# Pairing a minibinder with a Roadblock/LAMTOR2 domain

How does a small protein hold on to a site that is partly exposed backbone and partly greasy side chains? The backbone needs hydrogen-bond partners, the nonpolar surface needs a matching shape, and charges at the rim compete with water. That was the problem posed by our target, a Roadblock/LAMTOR2 domain-containing protein from a marine sediment metagenome.

The target sequence, possibly one domain of the protein: MDGDRFGGLSSAILMTARSAMNSLFGENINEIIVRGETGYFIVSNAGRFVLVGAGTIIQTMMKTVKVFRIAANKIREILSRV

The starting 85-residue minibinder: SDDDDNVLILVIEIDADLAEALENLGAVFPDDEDDGVTVRIRREDGKVTLTVTAEGPDEDELVALMEEVLEKFFEALEEAAEEEQ

Predicted structure:
């Protein structure tokens, strides 16, 4: 899977999910997790950055989710220093 | 490679306003073909996309490689943020 193409497709999904979360709860979206039978992808909102991950082993999916969540929080922390 | 390899992809989409401050990313990731890790930087539509692909037989190792890439990215980001202060 080409990472550049995947990044573009994931942006459309993020836009739709962000709109839904805002409409339903008045909240910003933090992350999206899409799990299939043999693969998964995640989108993490890091403010002015977007992190997108994809993997092929469901058993370690939550490790990837945690890594990307921590990275998104770290990016926000760094950028909060102005 | 084949059915036996695992793939882990990290894509970082960077707002154009920050891309100039992060112009050193090419120097931080100068070699993009070391042992199953490929790094690509693409500029398109006012955004900069950093794509890291790791392939190999052990996904725990792929996660560790991604953590290492992220640490280098954090260092570059912190340096850029300090220069703006």
């Amino acid at each position: 899977m080409d990472g550049d193409r995947f990044g573009g497709l994931s942006s459309a999904i993020l836009m739709t999910a962000r709109s839904a979360m805002n409409s339903l709860f008045g909240e910003n979206i933090n992350e999206i997790i899409v799990r299939g039978e043999t693969g998964y992808f995640i989108v993490s909102n890091a403010g002015r950055f977007v992190l997108v991950g994809a993997g092929t082993i469901i058993q370690t999916m939550m490790k990837t989710v945690k890594v990307f969540r921590i990275a998104a929080n770290k990016i926000r922390e760094i950028l909060s220093r102005v | 490679s084949d059915d036996d390899d695992n793939v882990l992809i990290l894509v970082i989409e960077i707002d154009a306003d920050l891309a100039e401050a992060l112009e050193n990313l090419g120097a931080v990731f100068p070699d993009d073909e070391d042992d199953g890790v490929t790094v690509r930087i693409r500029r398109e539509d006012g955004k900069v996309t950093l794509t890291v692909t790791a392939e190999g037989p052990d996904e725990d190792e792929l996660v560790a490689l991604m953590e290492e890439v992220l640490e280098k990215f954090f260092e570059a980001l912190e340096e850029a943020a300090e220069e703006e202060q």

Every structure and binding effect here was computed, and none was measured.

In the starting model, the binder's first strand paired with the target's backbone from V50 to T56. Its second helix lay against target V67, A71, I75 and I78, and both elements met target F49. Each step edited the best design so far, the parent sequence.

## Step 1: I9Y

I9Y left predicted binding essentially unchanged. Like isoleucine, tyrosine touched target M1 and made a backbone hydrogen bond to target A54, though it also packed against A54. That bond needs no particular side chain, which may explain the tolerance. The edit was not kept.

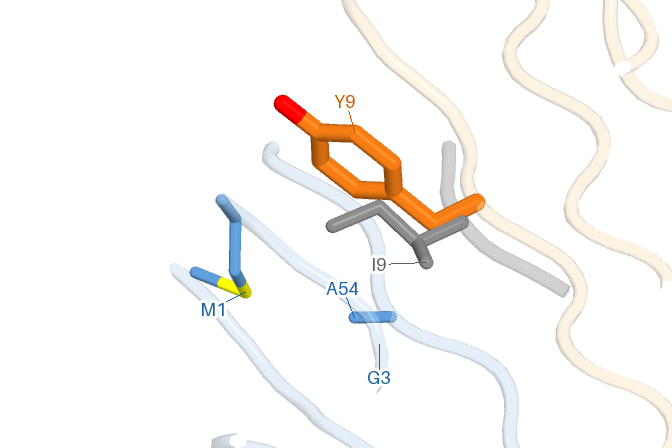
Binder I9Y near target M1, G3 and A54, with the old side chain gray, the new one orange and target residues blue. In every panel, a dashed line is a polar contact in that particular model; the description keeps to bonds found in a majority of the models.

## Step 2: I12W/F74V/E78L

I12W/F74V/E78L underperformed in silico and was dropped. On the strand, W12 met target L51 instead of F49, and neighbouring binder E13 lost its backbone bond to target V50. On the second helix, V74 no longer reached target A71 or I78, while L78 gave up a salt bridge to target K74. Disturbed strand pairing and thinner packing were both plausible causes.

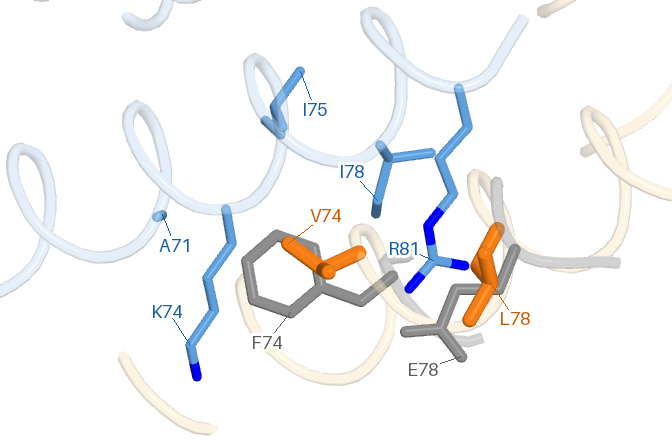
Binder F74V and E78L beside target A71, K74, I75, I78 and R81.

## Step 3: F74I

With F74I alone, predicted binding was stronger, and this became the parent sequence. Isoleucine let go of target I78 but held A71, K74 and I75. Some contacts elsewhere disappeared, while binder V63 gained target K63 and binder L70 gained target F68. Perhaps isoleucine let the helix settle better than the ring had, while still reaching A71, which valine had missed.

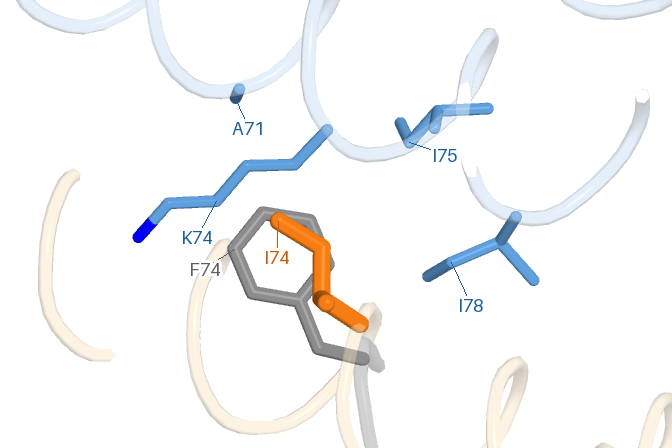
Binder F74I against target A71, K74, I75 and I78.

## Step 4: V7A/L8R/L70I

Predicted binding was far weaker for V7A/L8R/L70I, which was discarded. In the parent sequence, V7 hydrogen-bonded to target T56, L8 grazed target Y40, A54, G55 and T64, and L70 rested on target F68 and A71. The variant could not be placed reliably, so its contacts were unknown. Charge at position 8 was one suspect among the three changes.

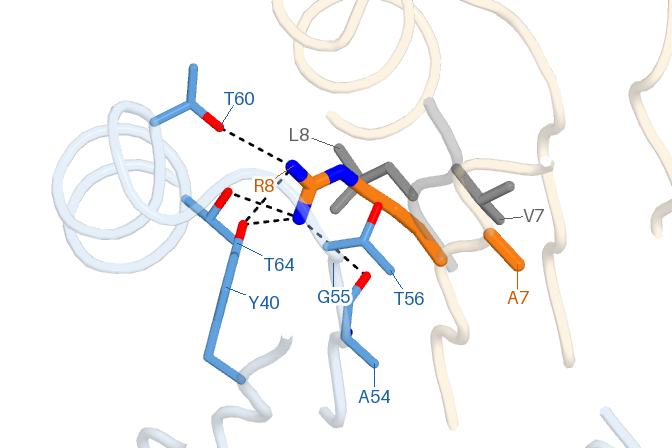
Binder L8R and V7A with target Y40, A54, G55, T56, T60 and T64.

## Step 5: L10F/R42G/L77Q

L10F/R42G/L77Q underperformed badly in silico and was set aside, with no dependable binding geometry to inspect. L10 had covered target F68, R42 had paired with target D4, and L77 had nestled among target F49, I75 and I78. A crowded ring, a flexible glycine in the second strand or an amide in a greasy patch could each have been responsible.

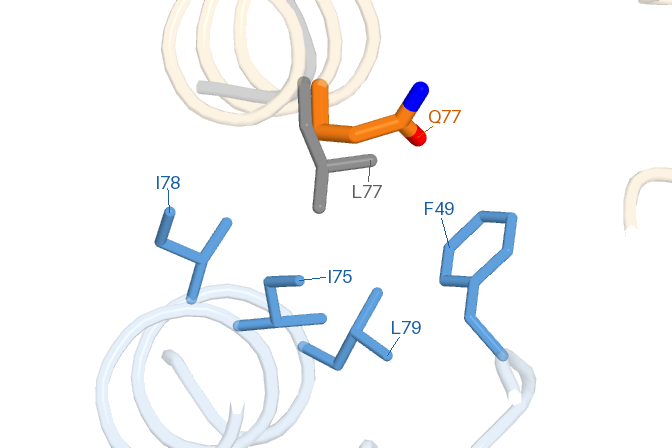
Binder L77Q beside target F49, I75, I78 and L79.

## Step 6: D15E/E59F/E67R

D15E/E59F/E67R made no real difference to predicted binding, so the parent sequence stayed. In the loop, E15 lost aspartate's salt bridge to target R48. On the second helix, F59 touched target T60 and K63 instead of I57 and T60, and position 67 still leaned on target V67 despite its reversed charge. These positions may have been permissive, or gains and losses may have cancelled.

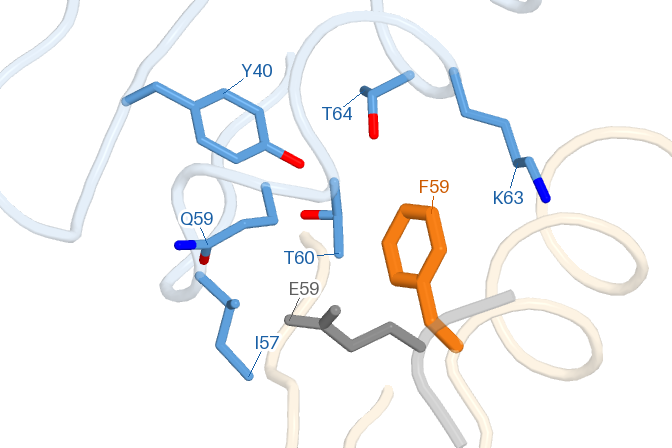
Binder E59F near target Y40, I57, Q59, T60, K63 and T64.

## Step 7: F73Y/L77F

F73Y/L77F weakened predicted binding and was not retained. Both second-helix residues had packed against target F49 and I75. Now Y73 had no lasting contact, F77 kept F49 but lost I75 and I78, and binder D17 lost its salt bridge to target R48. The patch apparently had little room for an added hydroxyl, a larger ring, or both together.

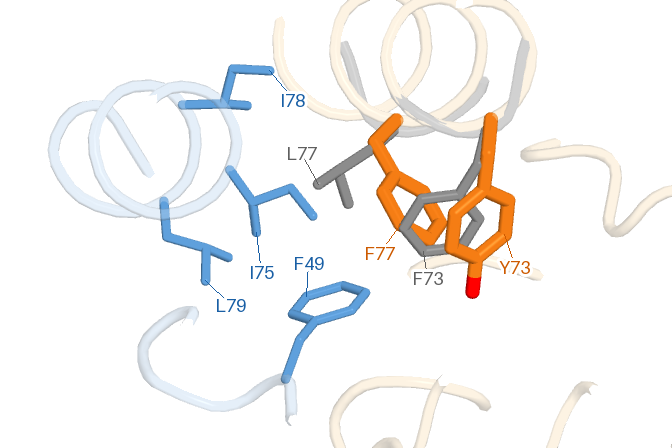
Binder L77F and F73Y facing target F49, I75, I78 and L79.

## Step 8: V7T

Predicted binding held level with V7T, which was not adopted. Threonine preserved valine's hydrogen bonds to target T56. Both residues are β-branched and suit a strand, and those bonds came from the binder's backbone, so the hydroxyl probably mattered little.

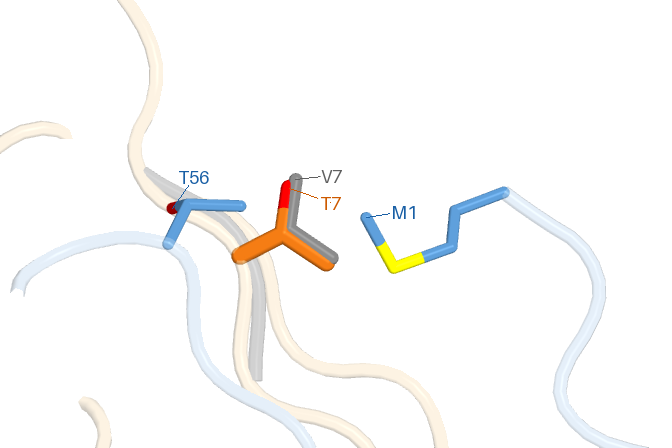
Binder V7T next to target M1 and T56.

## Step 9: E13F/M66I

E13F/M66I outperformed the parent sequence in silico and replaced it. On the strand, E13 had hydrogen-bonded to target S11. Phenylalanine instead covered target G7, V50 and V52, keeping the backbone bond to V50. On the second helix, I66 reached target F68, where methionine had found no stable contact. Both edits plausibly buried more nonpolar surface, although their shares could not be separated.

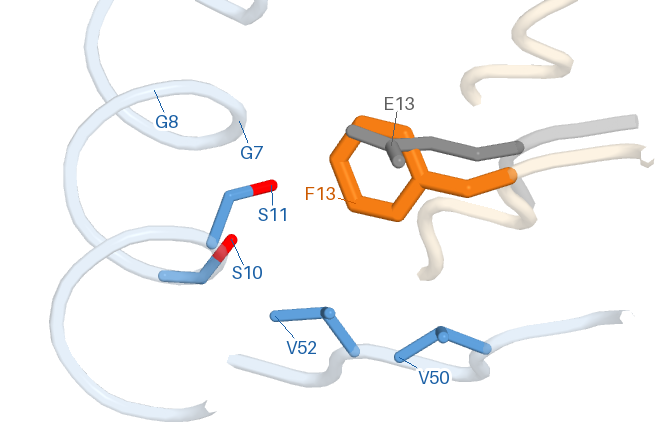
Binder E13F with target G7, G8, S10, S11, V50 and V52.

## Step 10: L8G

L8G made predicted binding much weaker and was rejected. Leucine had only brushed target Y40, A54, G55 and T64, and glycine retained just a faint touch on A54. Yet binder V7 lost its hydrogen bonds to target T56, and binder F13 came off target V52. Leucine probably steadied the whole strand, something flexible glycine does poorly. Light contact did not make a residue dispensable.

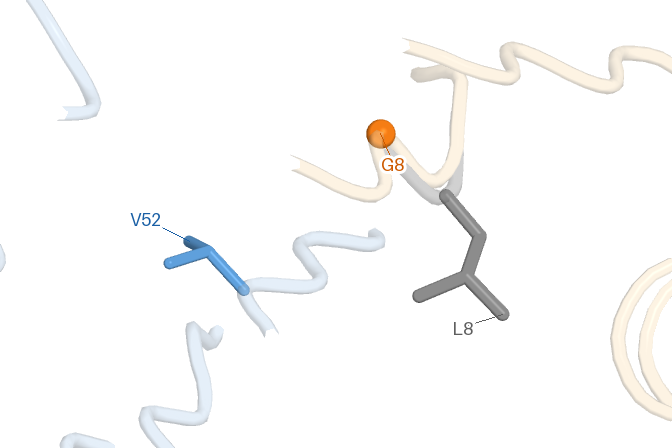
Binder L8G with target V52, the old binder laid onto the new pose.

## Step 11: L8R/I9V/F13E

L8R/I9V/F13E underperformed by a wide margin in silico and was abandoned. R8 formed hydrogen bonds to target Y40, T60 and T64, but V9 bonded to target G53 instead of A54, and binder V7 detached from target T56. E13 regained target S11 while losing the ring's cover of G7 and V52. The new polar bonds seemingly could not offset shifted pairing and lost packing.

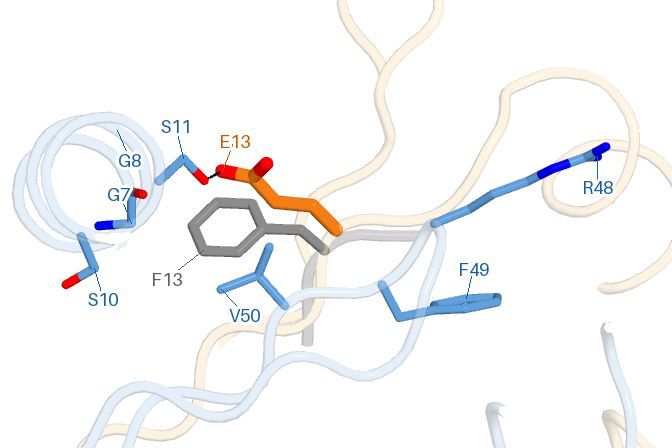
Binder F13E with target G7, G8, S10, S11, R48, F49 and V50.

## Step 12: L22Q

For L22Q, predicted binding was weaker, and leucine was kept. From the first helix it had packed against target F49, whereas glutamine made no persistent contact. Binder D15 also lost its hold on target F49 and its salt bridge to R48. This suggested that the target's ring needed nonpolar cover from this side.

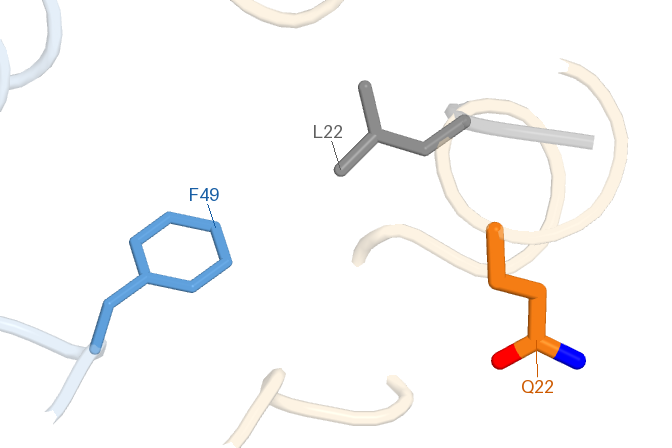
Binder L22Q beside target F49.

## Step 13: R42M

R42M performed about as well as the parent sequence in silico and was not carried forward. Methionine lost the second strand's salt bridge to target D4 and made no replacement contact. Water competes for exposed charges, so that pair may have contributed little.

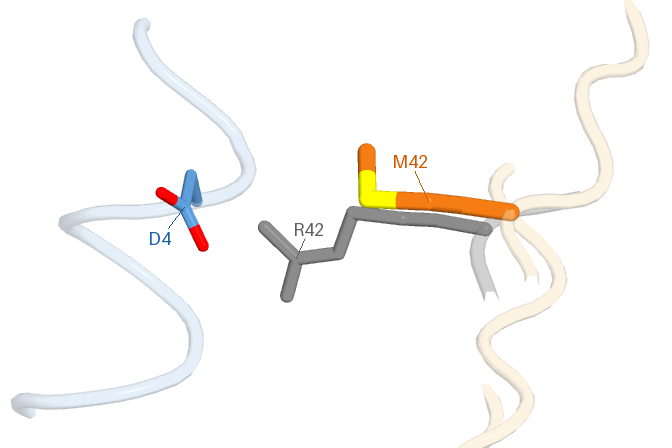
Binder R42M near target D4.

## Step 14: D15S/R42H

D15S/R42H underperformed in silico, leaving the parent sequence in place. S15 scarcely reached target R48 and lost aspartate's contact with target F49, while H42 only skimmed target D4. Since R42M had been tolerated, position 15 was the likelier cause. However, step 6 had lost the same R48 salt bridge without net harm, so lost packing may have mattered too.

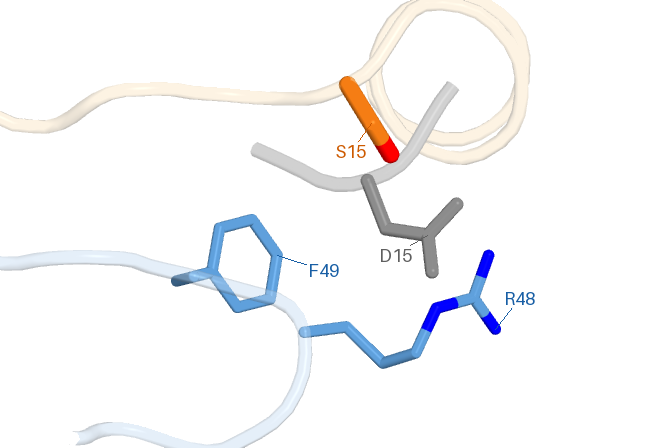
Binder D15S beside target R48 and F49.

## Step 15: E71R

E71R brought no clear change in predicted binding and was not kept. The charge reversal on the second helix removed a salt bridge to target K74, and binder E78 lost another to target R81. These rim pairs appeared expendable.

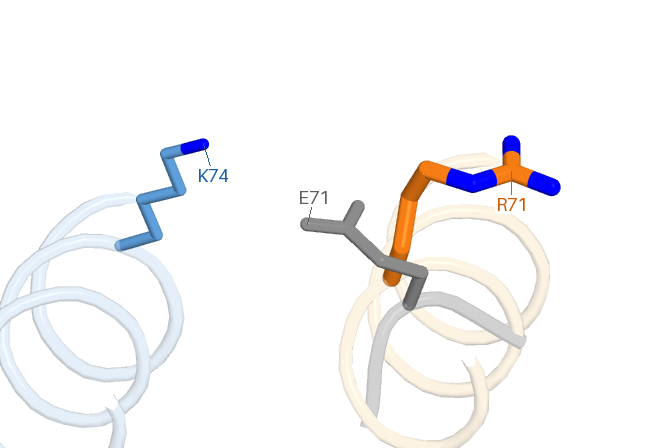
Binder E71R near target K74.

## Step 16: I9T/L18W/E84M

Predicted binding was stronger with I9T/L18W/E84M, which became the parent sequence. T9 preserved the backbone bond to target A54. On the first helix, L18 had touched target R48 and F49, whereas tryptophan stretched from F49 to L79 and V82. Near the binder's C-terminus, M84 packed against target V82, which glutamate had hardly reached. Wider nonpolar coverage was a reasonable explanation, though no edit was tested alone.

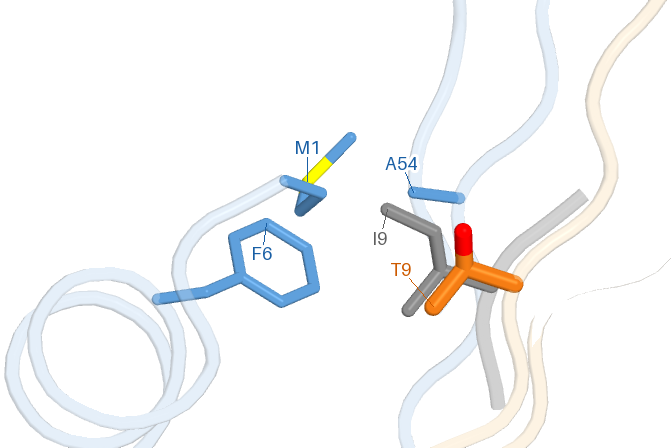
Binder I9T with target M1, F6 and A54.

## What this target wants

The best design came from step 16 and carried I9T/E13F/L18W/M66I/F74I/E84M. It far outperformed the start in silico, with a confidently modelled interface.

Its sequence: SDDDDNVLTLVIFIDADWAEALENLGAVFPDDEDDGVTVRIRREDGKVTLTVTAEGPDEDELVALIEEVLEKFIEALEEAAEEMQ

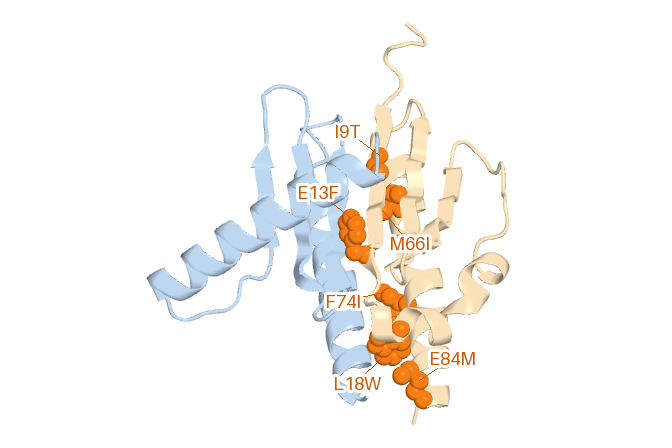
The final complex, target pale blue and binder pale orange, with side chains changed from the start shown as orange spheres.

The predictions favor a strand paired in register with target V50, V52, A54 and T56 through binder positions 13, 11, 9 and 7. Positions 7 and 9 accepted some variety, while position 8 did best as leucine.

Around that strand, they favor well-fitted nonpolar side chains. Binder L22, F73 and L77 covered target F49, and I74 suited the surface at target A71 and I75. Introduced within combinations, F13 lay over target V50 and V52, I66 joined L10 on target F68, and W18 and M84 reached target V82.

The predictions argue against glycine at position 8, glutamine at 22 and, less directly, arginine at 8 or extra bulk at 12, 73 and 77. Binder D15 seemed worth keeping beside target R48 and F49, but the salt bridges from binder positions 42 and 71 could be given up at little predicted cost.